# Nanobody design against a bacterial putative 2'-deoxynucleoside 5'-phosphate N-hydrolase 1

Target sequence: MKIYFCGSIAGGRKFVDSYKQIVDHLKQAGHEVLSEHIVKDDIFEWEKKFSPEEIYTRDVEMLDEAEAVIAEVSNPSLGVGYEICYAEKRGVPVLCLYQEGLFVSRMITGNTAENVRIETYRDIDELKKLVDQFLDYKEW

Starting nanobody, numbered sequentially along the chain: QVQLVESGGGLVQAGGSLRLSCAASGFTGRLYYTAWYRQAPGKEREWVAAISGSGRFIKYADSVKGRFTISRDNAKNTVYLQMNSLKPEDTAVYYCYVLSGLDYWGQGTQVTVSA

Predicted complex (target, then binder):
């Protein structure tokens, strides 16, 4: 399955270990992660080679081909919020994940779209289970 | 298992033309961003031109605008750089760069423009 993963870059890298765990888990299950570059340790330096227009076009073309979107929203990010809305309006399955106990914008947690699922996790094992449950759901 | 193979480099006189090709194989997904970079001896690698996966977005470095044309053939997973009105300062190793999940670089092809 072609999956677009969303995680914070400019909003902070505090949860990058969760991003890596999700991406690795998806790859081990045989999925194609379109946005795998998001987990690079040098992501800020790496992205300097791209203009803003190049980043936008590249990422939107990936989103247009995604069969599902998984977003880790524990850190606030304008880019992640944009990508979630884009995927929602395309009608593809969207999973939004955040660490239990954190405040996340109600524009995310209050989303009532039928193709958007919002879940909290306490640890990595629960995170992986939620990803598997989301991807195994056949009624999308 | 993924491969990028550049070709079309060589020696040419100023004012001449060359066409570079970058053939991509072993990729399971679309090439969402493809670019040409170049590196002259003793200089840093510099961006030259880029094309998006759909071809909707194309951009050139100011130093090559009007002389170079990037294009792609999606059926062949191949990206081209048509280089016209070549100048000695275009002398460099030209690298294909591809983003498809992770990024990948080709080994490079030498372009030499003699005065």
């Amino acid at each position: 399955m072609k999956i677009y993963f969303c995680g914070s870059i400019a909003g902070g890298r505090k949860f990058v270990d969760s991003y890596k765990q999700i991406v690795d888990h998806l790859k081990q299950a045989g999925h194609e992660v379109l946005s795998e570059h998001i987990v690079k340790d040098d992501i800020f330096e790496w992205e300097k080679k791209f203009s803003p227009e190049e980043i936008y076009t590249r990422d939107v073309e990936m989103l247009d081909e995604a069969e599902a979107v998984i977003a880790e929203v524990s850190n606030p990010s304008l880019g992640v919020g944009y990508e979630i809305c884009y995927a929602e309006k395309r009608g593809v399955p969207v999973l939004c994940l955040y660490q239990e106990g954190l405040f996340v914008s109600r524009m995310i947690t209050g989303n009532t779209a039928e193709n958007v699922r919002i879940e909290t996790y306490r640890d990595i094992d629960e995170l992986k289970k939620l990803v598997d449950q989301f991807l195994d759901y056949k009624e999308w | 298992q993924v491969q990028l193979v550049e070709s079309g480099g060589g020696l040419v006189q100023a004012g001449g033309s060359l066409r570079l090709s970058c053939a991509a194989s072993g990729f399971t997904g679309r090439l969402y961003y493809t670019a040409w970079y170049r590196q002259a001896p003793g200089k840093e690698r510099e961006w030259v031109a880029a094309i998006s996966g759909s071809g909707r977005f194309i951009k050139y470095a100011d130093s090559v605008k009007g002389r170079f044309t990037i294009s792609r053939d999606n059926a062949k997973n191949t990206v081209y750089l048509q280089m016209n009105s070549l100048k000695p300062e275009d002398t460099a190793v030209y690298y294909c760069y591809v983003l498809s999940g992770l990024d990948y670089w080709g080994q490079g092809t030498q372009v030499t423009v003699s005065a």

All structures and binding outcomes here were predicted by computer, and none was measured.

## CDR contacts around target E65 and W46

The first candidate, Y32K/S54T, was predicted to impair binding severely relative to the starting baseline. In the binder's CDR1, Y32 had rested against target L34, E61, M62 and E65 and hydrogen bonded to E65. In CDR2, S54 had bonded to target E61 through both backbone and side chain. The candidate had no reliable pose, so either the lost ring or threonine's extra methyl could have been responsible.

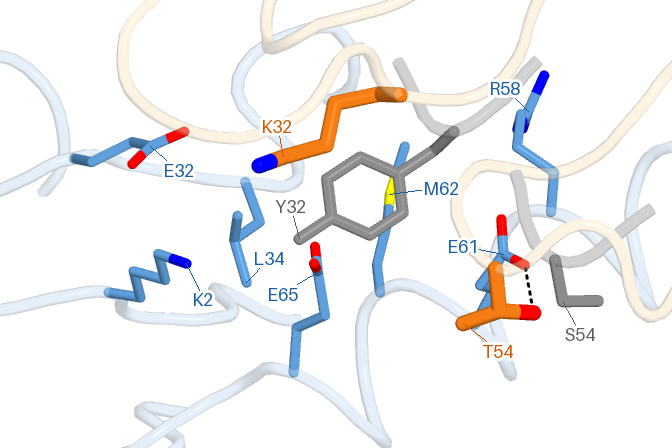
Y32K/S54T near target L34, E61, M62 and E65, with old side chains in gray, new ones in orange and target residues in blue. In every panel, a dashed line is a polar contact in that particular model; the description keeps to bonds found in a majority of the models.

D103Y, in CDR3, had lower predicted affinity than the baseline. The aspartate had lain against target W46 and accepted a hydrogen bond from it. The tyrosine version could not be placed with confidence, and losing that bond may have been costly in this arrangement of the loop.

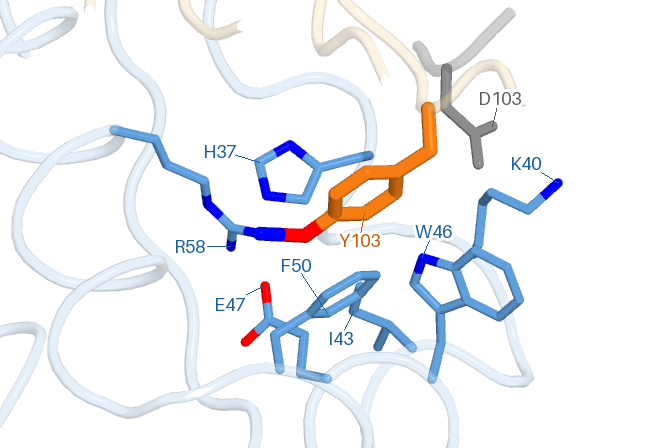
D103Y with target residues including W46, E47 and F50.

R30S/G101R was predicted to improve binding and became the baseline. In CDR1, serine replaced a salt bridge to target E65 with a hydrogen bond. In CDR3, G101 had made a backbone hydrogen bond with target H37, whereas arginine formed salt bridges with target E32 and E36. Pairing with those two acids was a plausible source of the gain, though neither mutation was tested alone.

The pose also shifted. Binder Y32 traded its packing on target L34 and E65 for R58, binder Y33 moved from target F50 to T57, and framework Y37 gained a hydrogen bond to target E54.

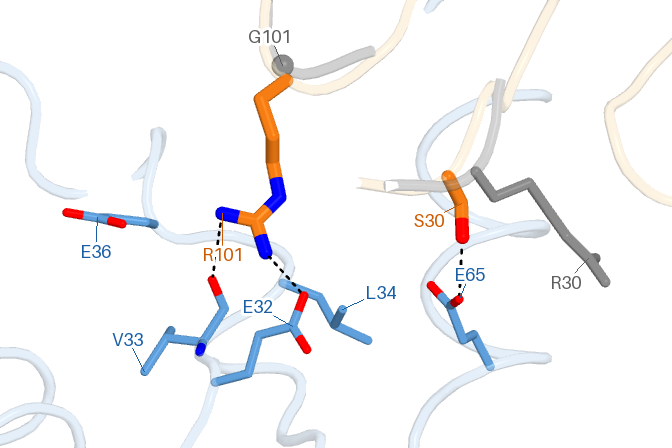
R30S/G101R with target E32, E36 and E65, the old binder overlaid on the new pose.

## The flanks of CDR2 and CDR3

Predicted affinity rose with K59Y/L102N, and both mutations were carried forward. In CDR2, K59 had formed a salt bridge with target E53. Tyrosine instead packed against E53 and hydrogen bonded to target T57, engaging two successive turns of a helix. In CDR3, L102 had leaned on target W46, which asparagine only grazed. The new contacts pointed to the tyrosine as the likelier contributor, without proving it.

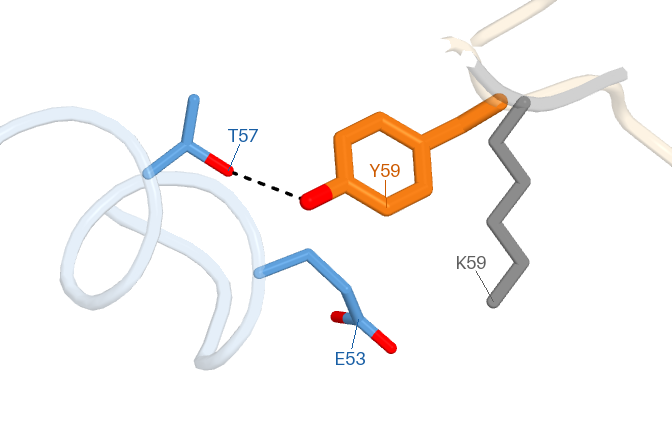
K59Y beside target E53 and T57.

Y33W/R101I was predicted to be highly damaging. Binder Y33 had sat against target E54 and T57, where tryptophan may have been too bulky. Isoleucine could not reproduce the salt bridges from R101 to target E32 and E36. With no dependable pose, both explanations remained open.

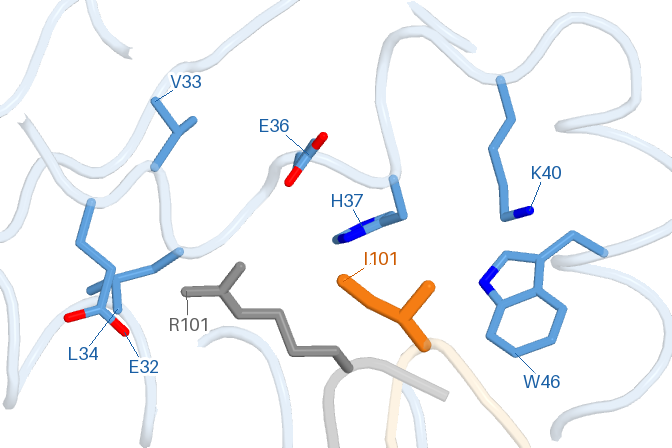
R101I near target E32 and E36, with the variant overlaid on the earlier design's pose.

For Y59E/S100D, predicted affinity fell steeply. Glutamate removed the ring that had lain on target E53 and bonded to T57, while binder S100 had only brushed target R58. No convincing complex emerged. Adding two negative charges against such an acidic surface probably worked against the candidate.

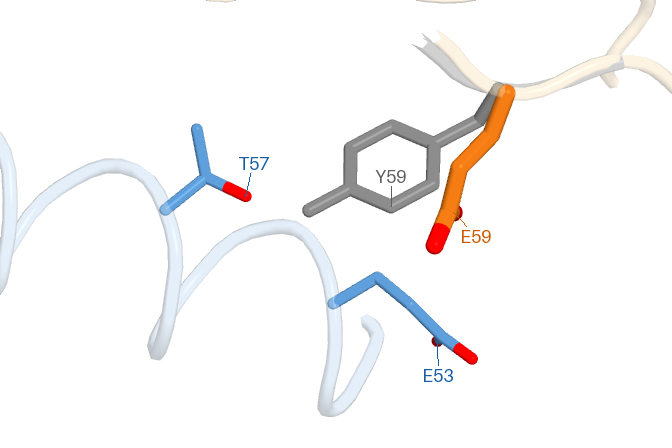
Y59E near target E53 and T57, superimposed on the earlier design's pose.

Y32K/L99I was also predicted to impair binding greatly. Binder Y32 had by now been packing on target R58, E61 and M62 while bonding to E65, and L99 in CDR3 had rested on target F50 and R58. The pose was uncertain. Lysine's charge might seem suited to the glutamates, but it lacks a flat packing face, and isoleucine's branch near the backbone may have fitted poorly.

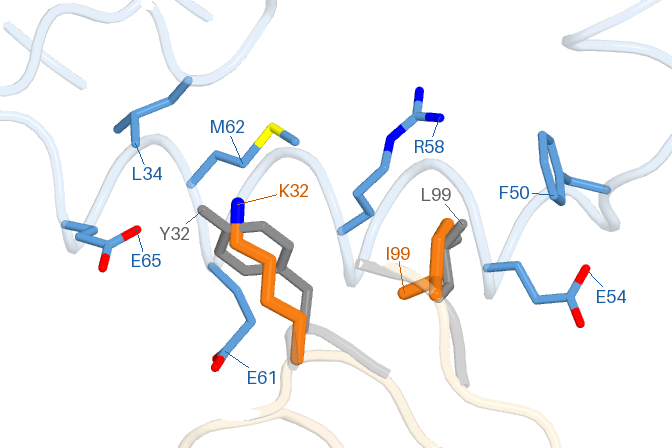
Y32K/L99I near target F50, R58, E61, M62 and E65, overlaid on the earlier design's pose.

Y97L/S100Q, both in CDR3, gave much lower predicted affinity and no trustworthy pose. Binder Y97 had made only glancing contact with target F50 and E54, as had S100 with target R58. Such light contacts did not explain so large a loss, although an effect on the loop's shape was possible.

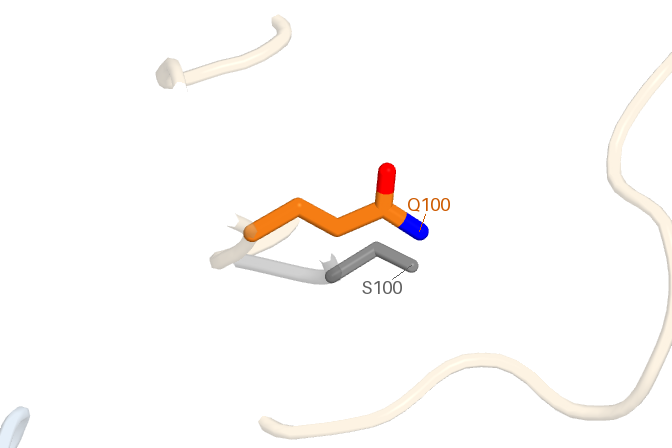
S100Q overlaid on the earlier design's pose, with no target residue near enough to draw.

## Along the target helix from E53 to E65

S30K/S54R was predicted to be strongly damaging. Lysine lay against target E65 but lost the hydrogen bond that binder S30 had made. Arginine kept the backbone bond from binder position 54 to target E61, and replaced serine's side-chain bond with packing and salt bridges to E61 and D64. Meanwhile, binder G53 lost its backbone bond to E61. The new charge pairs may have come at the expense of the close fit of the CDR2 turn.

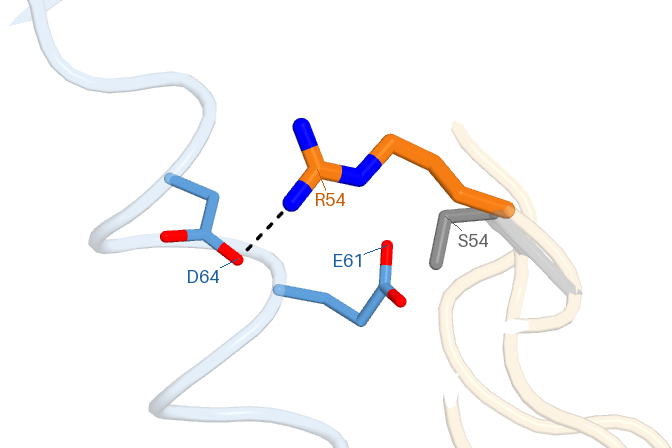
S54R with target E61 and D64.

F57G/Y97L brought a large drop in predicted affinity. In CDR2, F57 had covered target Y56, T57 and V60, a largely nonpolar patch that glycine would leave bare. The candidate could not be positioned reliably. It also repeated Y97L from another low-ranking pair, so the phenylalanine's share was unclear.

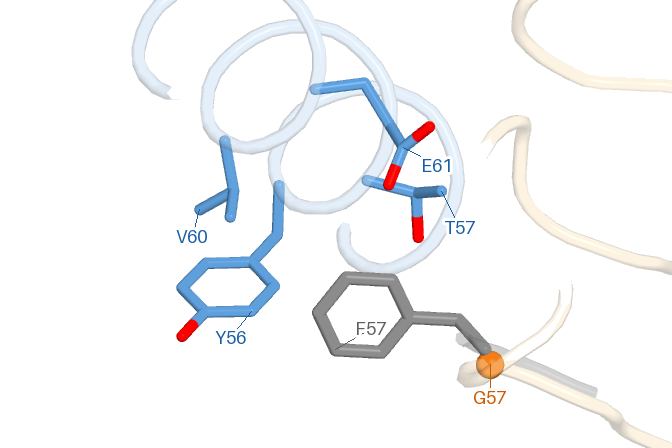
F57G near target Y56, T57 and V60, superimposed on the earlier design's pose.

With F57T/N102Y, binding was again predicted to be far weaker, and the pose was unresolved. Threonine was probably too small to cover the patch beneath binder F57. Binder N102 had scarcely reached target W46, and whether a tyrosine there helped or hindered could not be told.

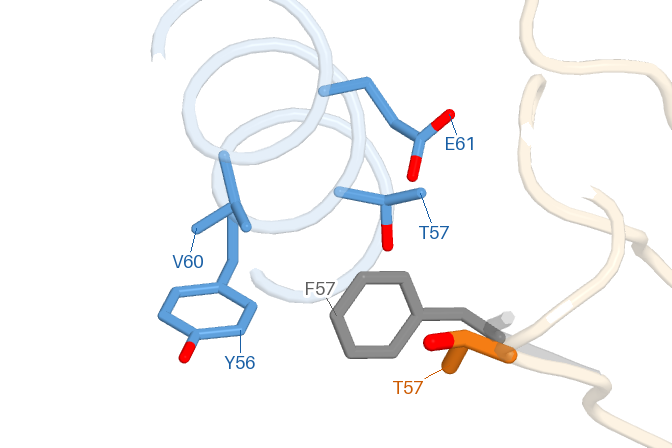
F57T near target Y56, T57 and V60, overlaid on the earlier design's pose.

The single mutation G53A was predicted to impair binding sharply. Binder G53 had donated a backbone hydrogen bond to target E61, whereas alanine lost the bond and made only marginal contact. An added methyl was enough, suggesting that this turn needed glycine's small size or backbone flexibility.

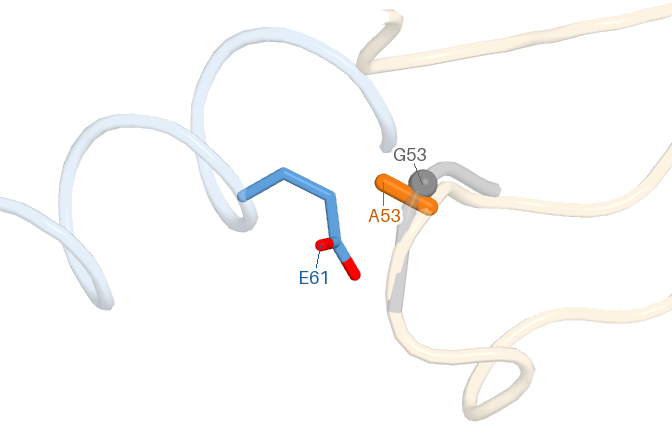
G53A beside target E61.

Predicted affinity was far lower for R56F/R101P. In CDR2, R56 had formed a salt bridge with target D64 and a hydrogen bond with target Y86, while phenylalanine found no consistent partner. Proline packed on target V33 and L34 but gave up the salt bridges to E32 and E36.

The pose shifted too. Binder Y32 left target R58 and E61 to pack on L34 and E65, and binder Y33 returned from target T57 to F50. This partly reversed the earlier shift, consistent with R101 helping to set the binder's orientation.

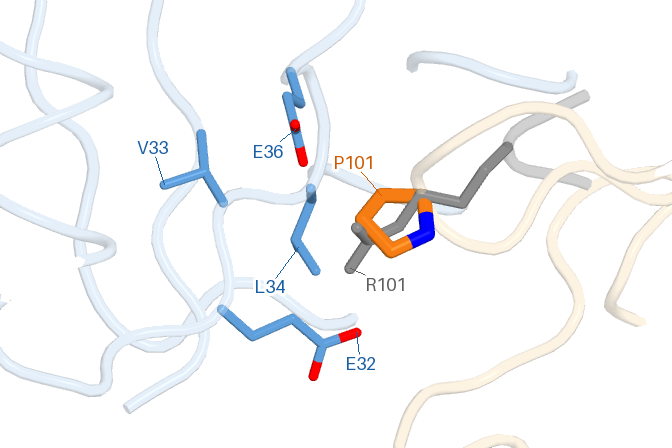
R101P with target E32, V33, L34 and E36.

Y32F/Y59W was predicted to be very damaging, although both positions stayed aromatic. Each mutation removed a hydroxyl where the binder had made a hydrogen bond, from Y32 to target E65 and from Y59 to target T57. Those bonds may have mattered, or tryptophan may have been too large, but there was no reliable pose to distinguish the two.

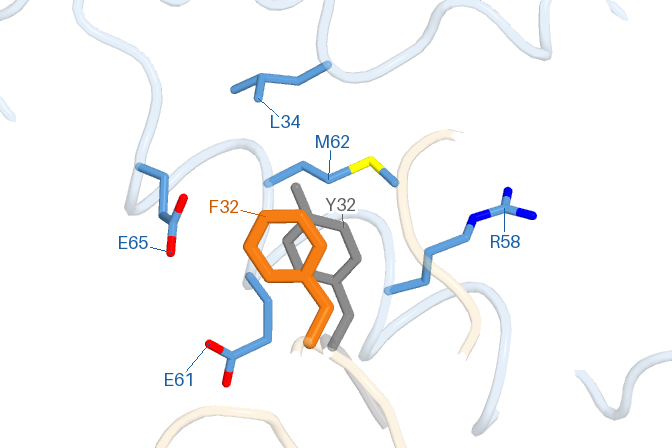
Y32F near target R58, E61, M62 and E65.

## The W46 patch and the residues around E61

D103Y, tried on the baseline that now carried R30S/K59Y/G101R/L102N, was predicted to be advantageous and was kept. Here the aspartate had touched target W46 and F50 and formed a salt bridge with K49. Tyrosine gave up the charge pair but packed against all three, a good match for two aromatic rings and the aliphatic stem of a lysine. Elsewhere, binder Y33 gained a hydrogen bond to target E53. Binder Y97 packed on and bonded to target E54, while framework Y37 lost its bond to that residue.

The same mutation had lowered predicted affinity in the starting design. By this stage the pose had shifted and D103 no longer bonded to target W46, which may explain the reversal.

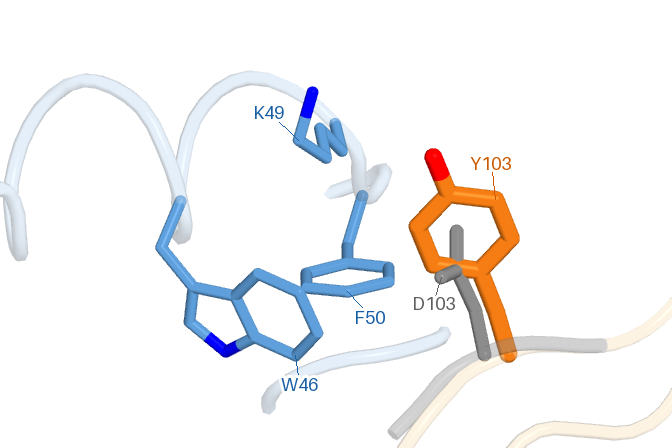
D103Y with target W46, K49 and F50.

Y32L/S52T was predicted to impair binding heavily against this new baseline. Leucine could not supply the hydrogen bond from binder Y32 to target E65, or the ring that lay on R58, E61 and M62. In CDR2, S52 had both touched and bonded to target E61, and threonine might have crowded it. No dependable pose was obtained.

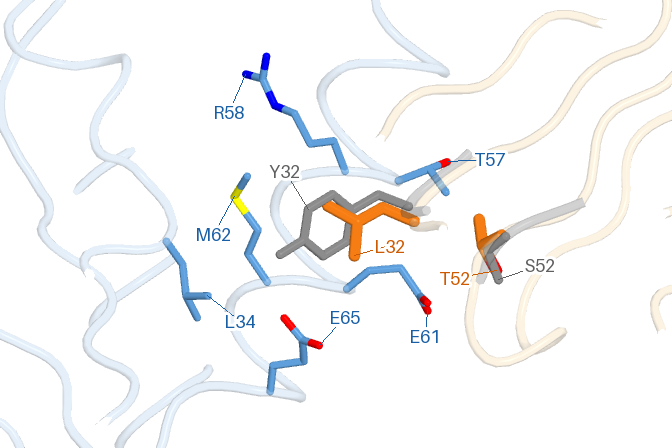
Y32L/S52T near target R58, E61, M62 and E65, overlaid on the earlier design's pose.

Y32R/Y59W left predicted affinity far below the baseline, with the pose in doubt. Arginine could in principle pair with target E61 or E65, but would also sit close to the positive R58. Tryptophan again displaced the tyrosine that had engaged target E53 and T57, so the loss could not be assigned to either mutation.

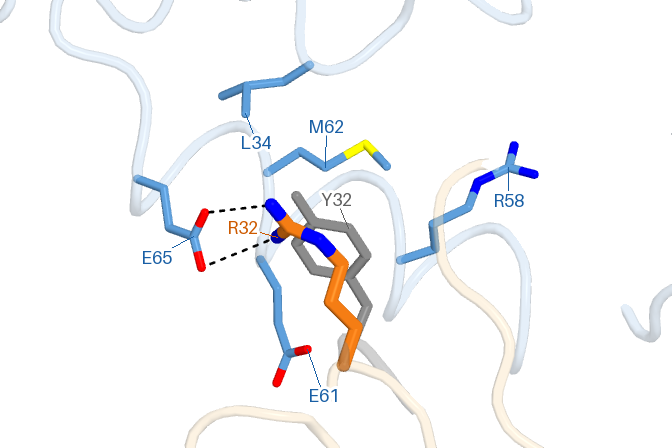
Y32R near target R58, E61, M62 and E65.

## The resulting nanobody

The best design carried R30S/K59Y/G101R/L102N/D103Y. Its predicted affinity was much higher than that of the starting nanobody, and its interface was modelled with confidence.

Final sequence: QVQLVESGGGLVQAGGSLRLSCAASGFTGSLYYTAWYRQAPGKEREWVAAISGSGRFIYYADSVKGRFTISRDNAKNTVYLQMNSLKPEDTAVYYCYVLSRNYYWGQGTQVTVSA

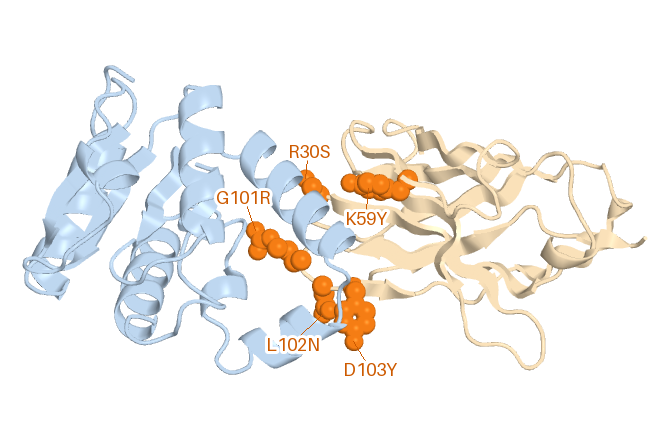
The whole final complex, with the target in pale blue, the binder in pale orange and the side chains that differ from the start as orange spheres.

## What the target wants from a binder

The predictions favored a close fit around target E61, with small residues at binder S52, G53 and S54 supplying hydrogen bonds. The evidence was clearest for glycine at 53, which was tested alone.

Along the same helix, they favored aromatic side chains: binder Y32 on target R58, E61 and M62 with a bond to E65, Y33 and Y59 near target E53 and T57, and F57 over target Y56 and V60. Every replacement of these residues came with a large predicted loss, though always alongside a second mutation. In CDR3, Y97 on target E54 and L99 on target F50 and R58 were retained on similar evidence. Tyrosine at binder 103 suited target W46, K49 and F50, but only after the earlier mutations were in place.

Positive charge was favored at particular sites, with binder R101 facing target E32 and E36, and binder R56 facing target D64 and Y86. It was no general remedy for this acidic surface, since candidates introducing lysine or arginine at binder 30, 32 or 54 all fared poorly, and the best design had a neutral serine at 30. The predictions also argued against enlarging the CDR2 turn, adding acids at binder 59 and 100 together, putting tryptophan at 33 or 59, and trading the two anchoring arginines for nonpolar residues.